# A helical minibinder against a YqaJ recombinase domain

A protein surface that mixes greasy side chains with acidic and polar groups poses an awkward chemical problem: a binder must cover the hydrocarbon without burying polar atoms that have no partner. Here that surface belongs to a YqaJ viral recombinase domain-containing protein from a marine sediment metagenome, and the binder has 74 residues.

Target sequence: MSGETKMWDYLRPKLKPYGHFERIESHETSVGTPDVSYCIEGYCNHLELKYTEKERGCVLRPSQSAWFRNRCRAKGQPWLLLHANIRQTRGYCLIPGTNVPGLVHTKDVKEWLHKGIMIWEGKIIIEQLVTFLGTYLMVSREGSDGKEKEESSGLILPSHIKRN

Starting binder: SKDEEISNFLRGALKFLAGQGPAEADRGLVMVLRYLKRQGMTADQAVDRVMKTAKEQKSKDLQRRLARIKKTFR

In silico complex, binder last:
Amino acid sequence: MSGETKMWDYLRPKLKPYGHFERIESHETSVGTPDVSYCIEGYCNHLELKYTEKERGCVLRPSQSAWFRNRCRAKGQPWLLLHANIRQTRGYCLIPGTNVPGLVHTKDVKEWLHKGIMIWEGKIIIEQLVTFLGTYLMVSREGSDGKEKEESSGLILPSHIKRN
Amino acid sequence: SKDEEISNFLRGALKFLAGQGPAEADRGLVMVLRYLKRQGMTADQAVDRVMKTAKEQKSKDLQRRLARIKKTFR
């Protein structure tokens, strides 16, 4: 059983009360899709799980690096959670998606920890993790403006932003 | 300690939120405030605690957002 599978087995029951969490388990995944797809109170996103017992055992595959880069360019904020189980480095590190692509260049746990936004020494505090993972909450109509000339015109921009 | 856990969390959370877009920062601040209330704080105590961290990090944008959110956060 892989370290990421053991990590998931530990996290899944603790995360379950906060939303829908599903591990993507495919033998043919040649794409870099993260291990976990989730939805917390309407906020849907992805979480990659990484585990190491070695100081130089942190491995991000090139396809995973590309996936994170592409998702962040599309303004997503996917996450990576590292569990390090090393005598002098025990705990969890949450790494925001924008800091993930460069990790392909290093296996050094200290360099991965440096890219984290949150470190839990020893046990992870699930409610704190969930707070980072589920930032989308109570969406009212944003952009339902107070401006009279809302349909401000004249600007020819790429149409990748949907007009809703 | 519990206070140290909260302080560590707030430093990381606000650092992350300072780099987010407006809608994400507002929603993230509400999630942080709800976490603090679950730890036993009143709404006013939670806002004051987050404001203290935002000031320490010199995030004027988060301070302004917190002031707005305070008007409706319970």

All structures and effects on binding here come from a predictive model, not from bench experiments.

At the outset, the binder's first helix lies against target Trp79, Ile117, Met118 and Phe132, while its second runs past target Glu127, Gln128 and Thr135. Each mutant is built on, and compared with, the best design so far, which we call the reference.

## 1. p.Phe16Met and p.Met31Phe

With p.Phe16Met and p.Met31Phe, the predicted call is greatly enhanced binding. Binder Met16 keeps target Trp79 and Ile117 but gives up Gln77 and Pro96. Binder Phe31 trades target Thr135 for Ile40, Glu41 and Thr131, keeping Gly134, and binder Arg27 gains hydrogen bonds to the backbone of target Ile40 and Glu41. The ring plausibly seats the second helix better, though neither change is tested alone. This mutant becomes the reference.

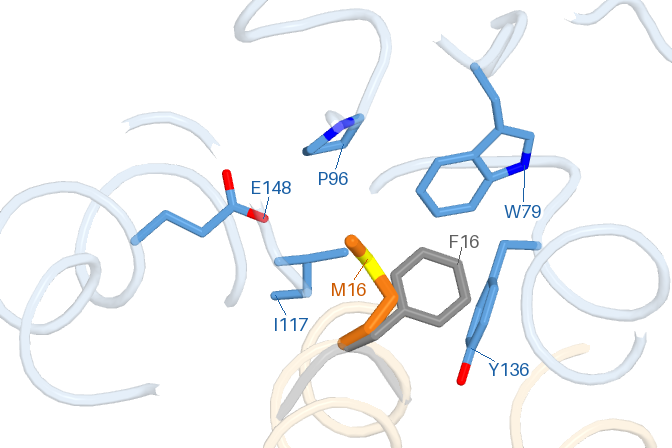
Position 16 in p.Phe16Met near target Trp79, Pro96 and Ile117, with the old binder laid onto the new pose (old side chain gray, new orange, target blue). These views use one predicted model apiece and draw its polar contacts as dashes; the description keeps to bonds found in a majority of the models.

## 2. p.Met16Tyr and p.Arg27Ala

Per the model, binding after p.Met16Tyr and p.Arg27Ala moves sharply downward. No reliable pose emerges, so the new contacts are unknown. Alanine cannot replace binder Arg27's hydrogen bonds to the backbone of target Ile40, Glu41 and Gly134, but the bulkier tyrosine may also contribute. The reference stays.

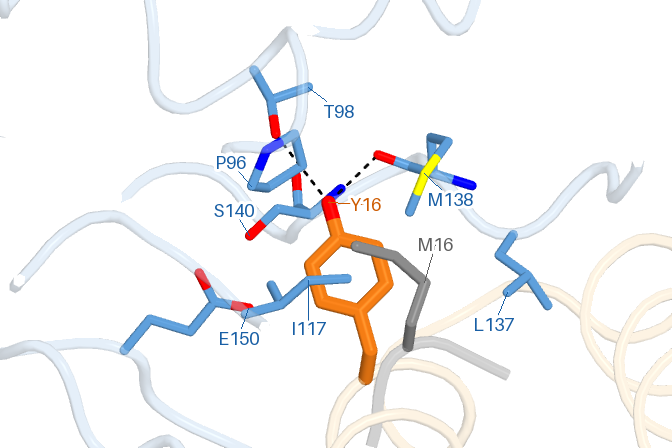
The p.Met16Tyr change, with target Pro96, Ile117, Leu137 and Met138.

## 3. p.Asp26Asn

Adding p.Asp26Asn to the binder should leave binding about the same. Neither the acid nor the amide makes a lasting contact with the target, so this charge appears to matter little. We keep the reference.

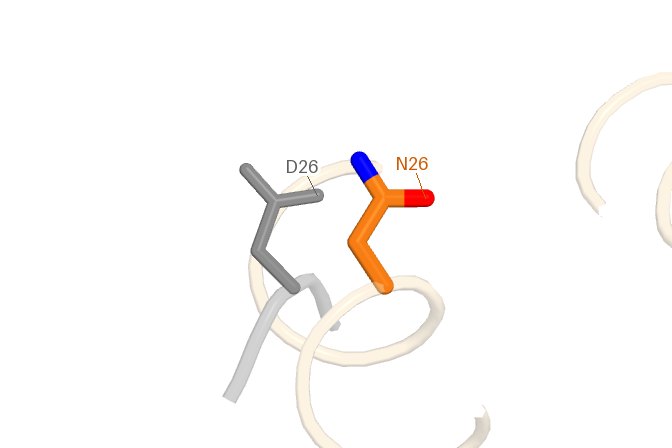
The p.Asp26Asn change, with no target residue near enough to draw.

## 4. p.Glu5Ala and p.Asn8Trp

For p.Glu5Ala with p.Asn8Trp, the prediction is greatly reduced binding. Binder Glu5 rests on target Ile125, which alanine only grazes. Binder Trp8 finds target Lys162 but forfeits the asparagine's hydrogen bond to the backbone of target Ile119. The new contact seems poor compensation, and both changes are dropped.

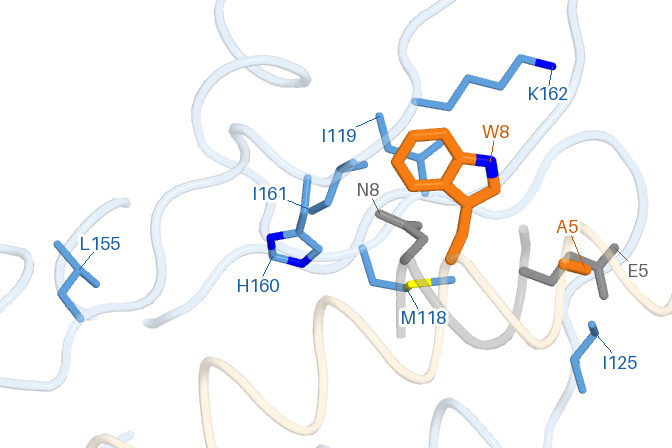
The p.Asn8Trp and p.Glu5Ala changes, with target Met118, Ile119, Ile125 and Lys162.

## 5. p.Gly19Thr and p.Phe31Ser

Modelled binding after p.Gly19Thr and p.Phe31Ser moves downward. Binder Thr19 merely brushes target Ser140, and Ser31 retains only a faint touch on target Thr131. The pose shifts, and binder Arg27 loses its hydrogen bonds to the target backbone, suggesting that the ring helps position it. The reference stands.

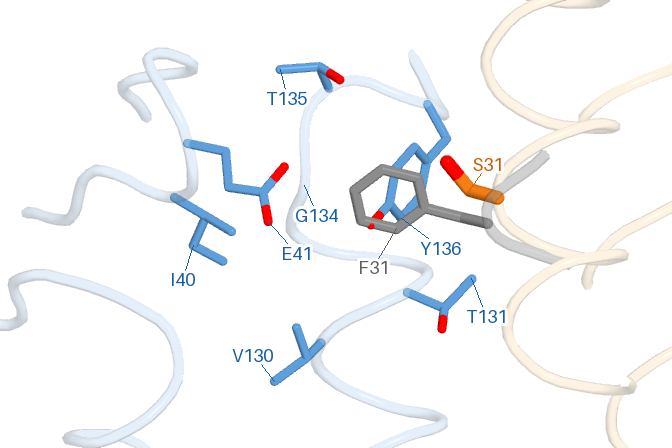
The p.Phe31Ser change, with target Ile40, Glu41, Thr131 and Gly134.

## 6. p.Arg27Tyr and p.Lys58Asp

Adding p.Arg27Tyr and p.Lys58Asp is expected to make binding far weaker. The model cannot place this mutant with confidence. Binder Lys58 has no steady target partner in the reference, so suspicion falls on position 27, where a single hydroxyl is unlikely to replace the guanidinium's hydrogen bonding. Neither change is kept.

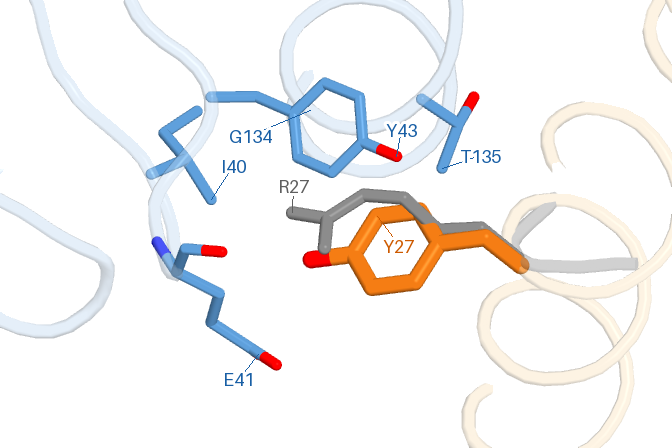
The p.Arg27Tyr mutant laid onto the earlier pose, beside target Ile40, Glu41 and Gly134.

## 7. p.Gly12Ala

For p.Gly12Ala, the predicted call is much enhanced binding. Binder Gly12 lightly touches target Ile117, Phe132 and Leu155; alanine is similarly light on Ile117, Met118 and Phe132. Binder Asn8 even loses its hydrogen bond to target Ile119, so contacts hardly explain the gain. Alanine may stabilize the helix while filling a small hydrophobic gap. This is the new reference.

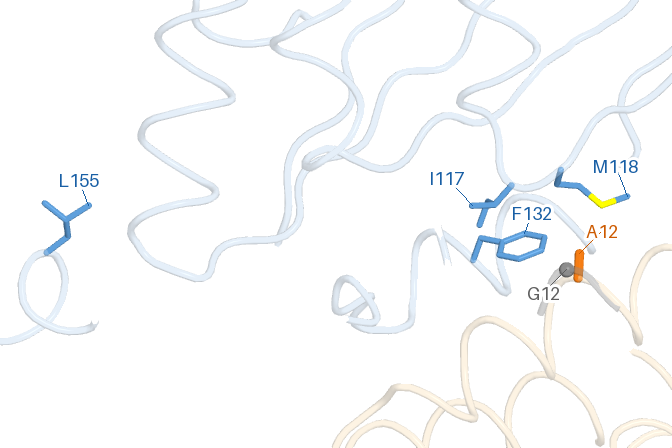
The p.Gly12Ala change, with target Ile117, Met118, Phe132 and Leu155.

## 8. p.Phe9Tyr and p.Val32Ile

In the model, binding after p.Phe9Tyr and p.Val32Ile moves upward. Binder Tyr9 preserves the ring's packing against target Gln128, Thr131 and Phe132 and adds a hydrogen bond to Thr131, which Ile32, like valine, only skims. Binder Ala12, Met16 and Phe31 also settle onto target Met118, Thr135 and Val130, respectively. The hydroxyl is an attractive explanation, though not an isolated one. Both changes enter the reference.

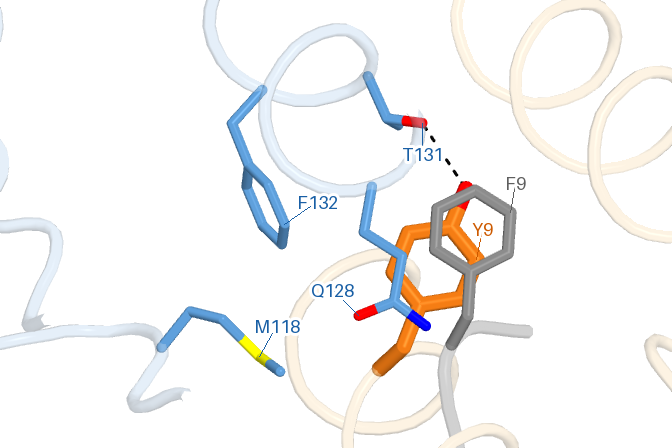
The p.Phe9Tyr change, with target Gln128, Thr131 and Phe132.

## 9. p.Gln20Met and p.Arg38His

Adding p.Gln20Met and p.Arg38His should make binding weaker. Binder Met20 adds target Thr135 to the existing contact with Leu137. At binder position 38, the salt bridge to target Glu127 becomes a hydrogen bond. Histidine is mostly neutral, and the lost charge may outweigh the extra packing. The reference is unchanged.

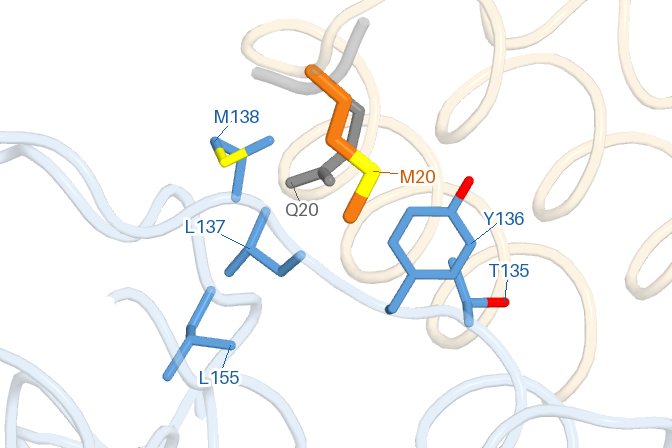
The p.Gln20Met change, with target Thr135, Tyr136 and Leu137.

## 10. p.Ala12Phe and p.Gln20Met

With p.Ala12Phe and p.Gln20Met, the prediction is sharply reduced binding. Binder Met20 spreads over target Thr135, Tyr136 and Leu137. Binder Phe12, however, keeps target Met118 while losing Phe132, and binder Phe31 leaves target Val130. I suspect that position 12 has room for a methyl but not a ring. We discard the pair.

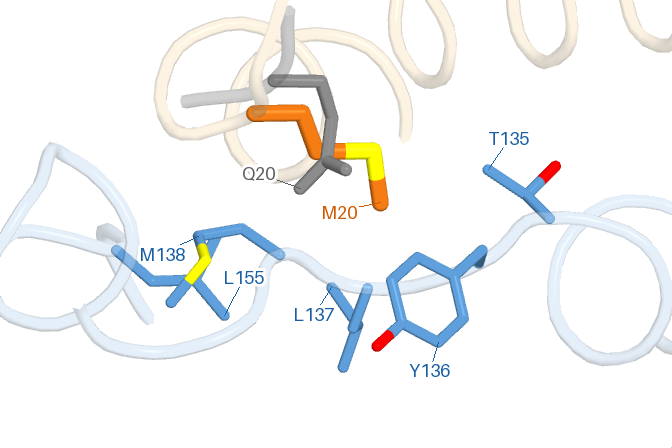
The p.Gln20Met change in this mutant, with target Thr135, Tyr136, Leu137 and Met138.

## 11. p.Phe31His

Per the model, binding after p.Phe31His moves steeply downward. Histidine retains target Val130 and Thr131, even hydrogen bonding to the latter, but loses Ile40, Glu41 and Gly134. The pose shifts, binder Ala12 and Ala13 lose packing, and binder Arg27 releases the backbone of target Ile40. This lone change suggests that the spot needs a large nonpolar ring. Phe31 stays.

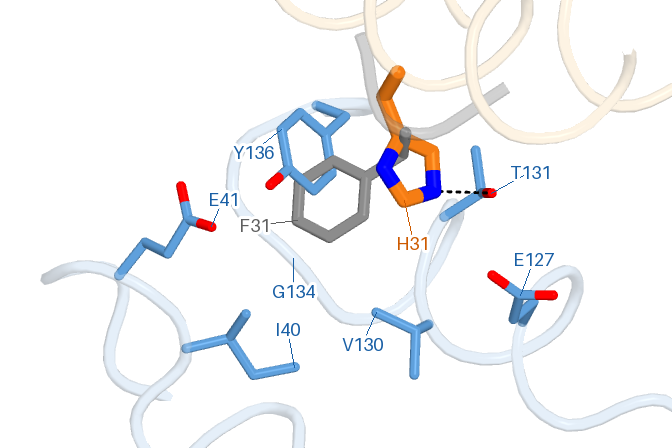
The p.Phe31His change, with target Ile40, Glu41, Val130 and Thr131.

## 12. p.Tyr35Gln and p.Arg38Met

Adding p.Tyr35Gln and p.Arg38Met is expected to make binding much weaker. Binder Tyr35 covers target Ile125, Glu127 and Gln128 and hydrogen bonds to Gln128; glutamine keeps only the Glu127 contact. Uncharged Met38 abandons the salt bridge to target Glu127. The binder repositions and picks up packing elsewhere, apparently too little to compensate. The reference holds.

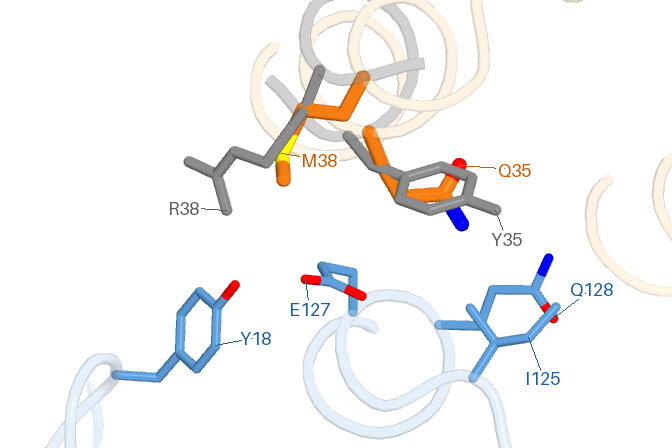
The p.Tyr35Gln and p.Arg38Met changes, with target Ile125, Glu127 and Gln128.

## 13. p.Met16Tyr and p.Arg38Ala

For p.Met16Tyr with p.Arg38Ala, the predicted call is reduced binding. Binder Tyr16 keeps target Trp79 and Phe132, gains Ile117 and a hydrogen bond to Gln77, but leaves Thr135 and Leu137. Binder Ala38 cannot reach target Glu127, and the pose shifts. Either the rigid ring or the missing salt bridge could be responsible; neither change goes forward.

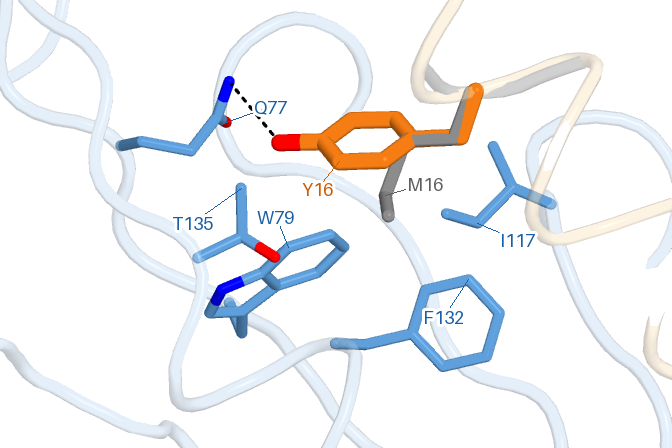
The p.Met16Tyr change near target Gln77, Trp79, Ile117 and Phe132, with the old binder laid onto the new pose.

## 14. p.Gln20Tyr and p.Glu24Gln

Computed binding after p.Gln20Tyr and p.Glu24Gln moves downward. Binder Tyr20 extends from target Leu137 onto Thr135 and Tyr136, and binder Gln24 adds a hydrogen bond to that tyrosine's backbone. These gains do not explain the decline, although binder Met16 loses target Thr135 and binder Arg27 stops packing against target Glu41. We retain the reference.

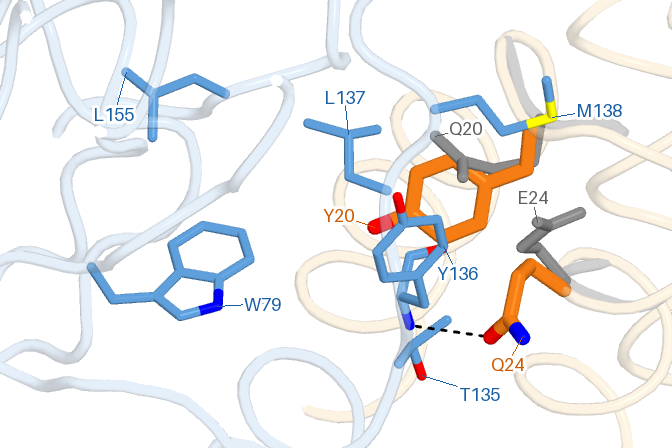
The p.Gln20Tyr and p.Glu24Gln changes, with target Thr135, Tyr136 and Leu137.

## 15. p.Arg11Glu and p.Phe31Ser

Adding p.Arg11Glu and p.Phe31Ser should make binding far weaker. Binder position 11 has no lasting target contact with either charge. Ser31 again just grazes target Thr131, the pose shifts, and binder Arg27 loses its hydrogen bond to target Ile40. Losing the ring is the likelier cause, consistent with the histidine result. Both changes are set aside.

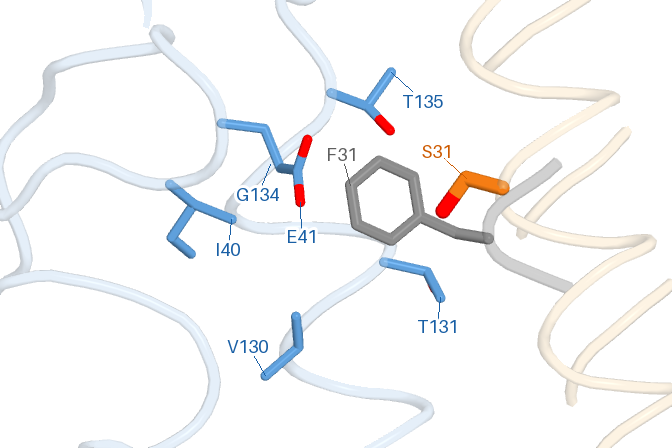
The p.Phe31Ser change, with target Ile40, Val130, Thr131 and Gly134.

## 16. p.Asn8Ile and p.Met16Phe

With p.Asn8Ile and p.Met16Phe, the prediction is reduced binding. Binder position 8 only brushes target Met118 either way. Phe16, like tyrosine, gains target Ile117 at the expense of Thr135 and Leu137. As the pose shifts, binder Ala12 loses target Phe132 and binder Phe31 loses target Val130. Flexible methionine probably fits better here, and the reference stays.

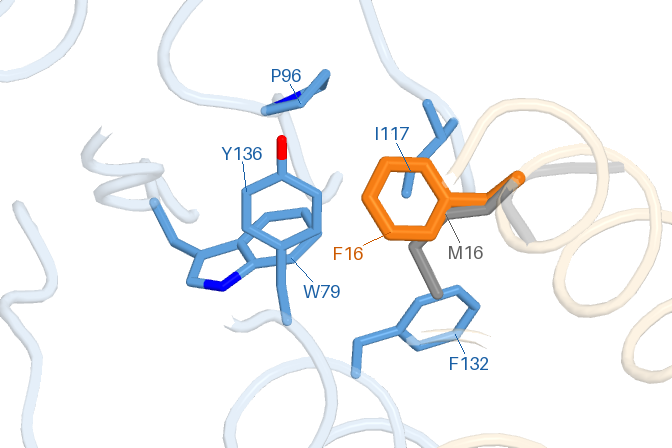
The p.Met16Phe change near target Trp79, Ile117 and Phe132, with the old binder laid onto the new pose.

## 17. p.Arg27Lys

According to the model, binding after p.Arg27Lys moves downward. Lysine keeps the charge but scarcely touches target Glu41 and makes none of arginine's backbone hydrogen bonds. Binder Phe31 also loses target Ile40 and Glu41, and binder Arg34 loses its salt bridge to Glu41. Charge alone seems insufficient without the guanidinium's reach and planar array of donors. Arg27 stays.

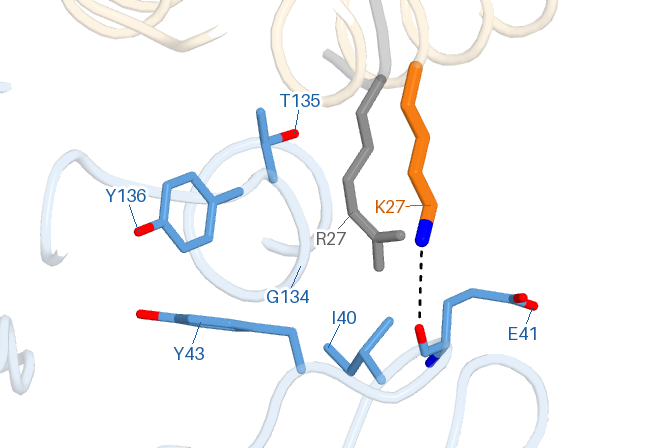
The p.Arg27Lys change, with target Ile40, Glu41 and Gly134.

## 18. p.Gly28Ser and p.Arg34Asn

Adding p.Gly28Ser and p.Arg34Asn is predicted to make binding much weaker. Binder Ser28 gains a hydrogen bond to target Thr135, while Asn34 forfeits the salt bridge to target Glu41. The pose shifts, and binder Arg27 releases the backbone of target Ile40 and Glu41. Crowding where glycine lay close, the lost charge, or both may be responsible. The reference remains.

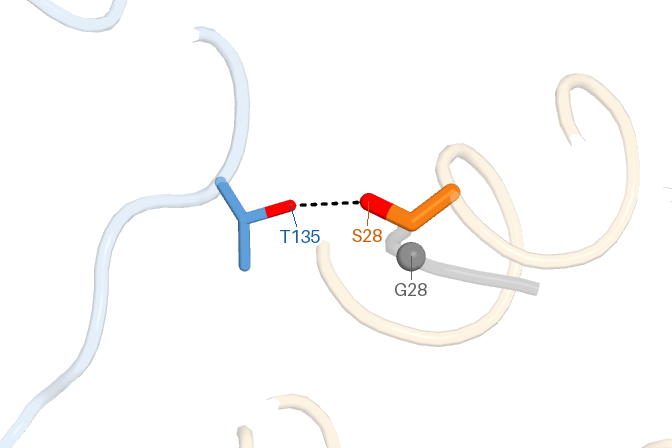
The p.Gly28Ser change, beside target Thr135.

## 19. p.Tyr9Met and p.Arg34Lys

For p.Tyr9Met with p.Arg34Lys, the predicted call is greatly reduced binding. Binder Met9 still lies against target Gln128, Thr131 and Phe132 but lacks the hydrogen bond to Thr131, while Lys34 preserves the salt bridge to target Glu41. Contacts only partly explain so large a drop; methionine may fill the space less well than either aromatic residue. Neither change is adopted.

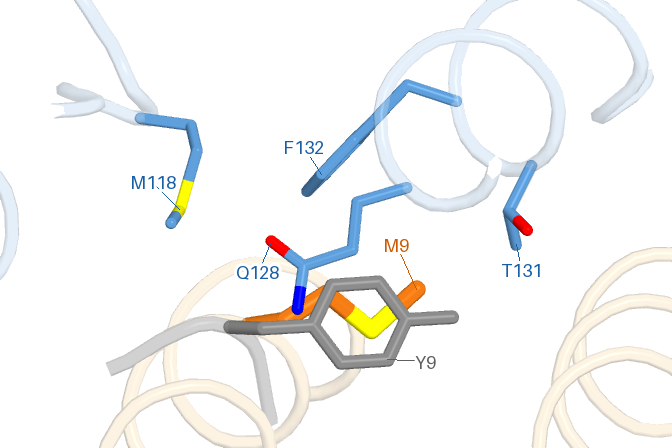
The p.Tyr9Met change, with target Gln128, Thr131 and Phe132.

## What this target wants from a binder

The best design is mutant 8, carrying p.Phe9Tyr, p.Gly12Ala, p.Phe16Met, p.Met31Phe and p.Val32Ile. It is predicted to bind far better than the start, with a confidently modelled interface.

Final binder: SKDEEISNYLRAALKMLAGQGPAEADRGLVFILRYLKRQGMTADQAVDRVMKTAKEQKSKDLQRRLARIKKTFR

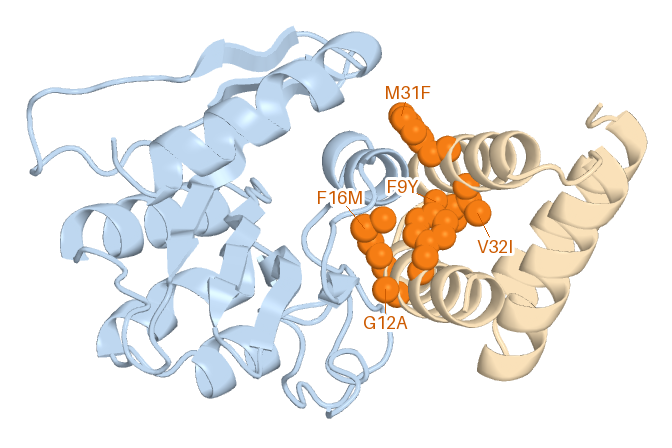
The final complex, with the target pale blue, the binder pale orange and side chains that differ from the start as orange spheres.

On the binder's first helix, the predictions favor tyrosine at 9, packing and hydrogen bonding at target Thr131; alanine at 12, against target Met118 and Phe132; and flexible methionine at 16, between target Trp79 and Leu137. On the second, they favor phenylalanine at 31, spanning target Ile40, Val130 and Thr131, and arginine at 27 to engage the target backbone. Binder Arg34 and Arg38 pair with target Glu41 and Glu127, and binder Tyr35 covers target Ile125 and Gln128. Single changes support positions 12, 27 and 31; the other preferences are inferred from paired changes.

The predictions argue against small or polar residues at binder position 31 and against replacing Arg27, even with lysine. More tentatively, they discourage rings at 12 or 16, neutralizing 34 or 38, and enlarging 20. A new contact seldom appears to pay when it unsettles the ones already holding the two helices in place.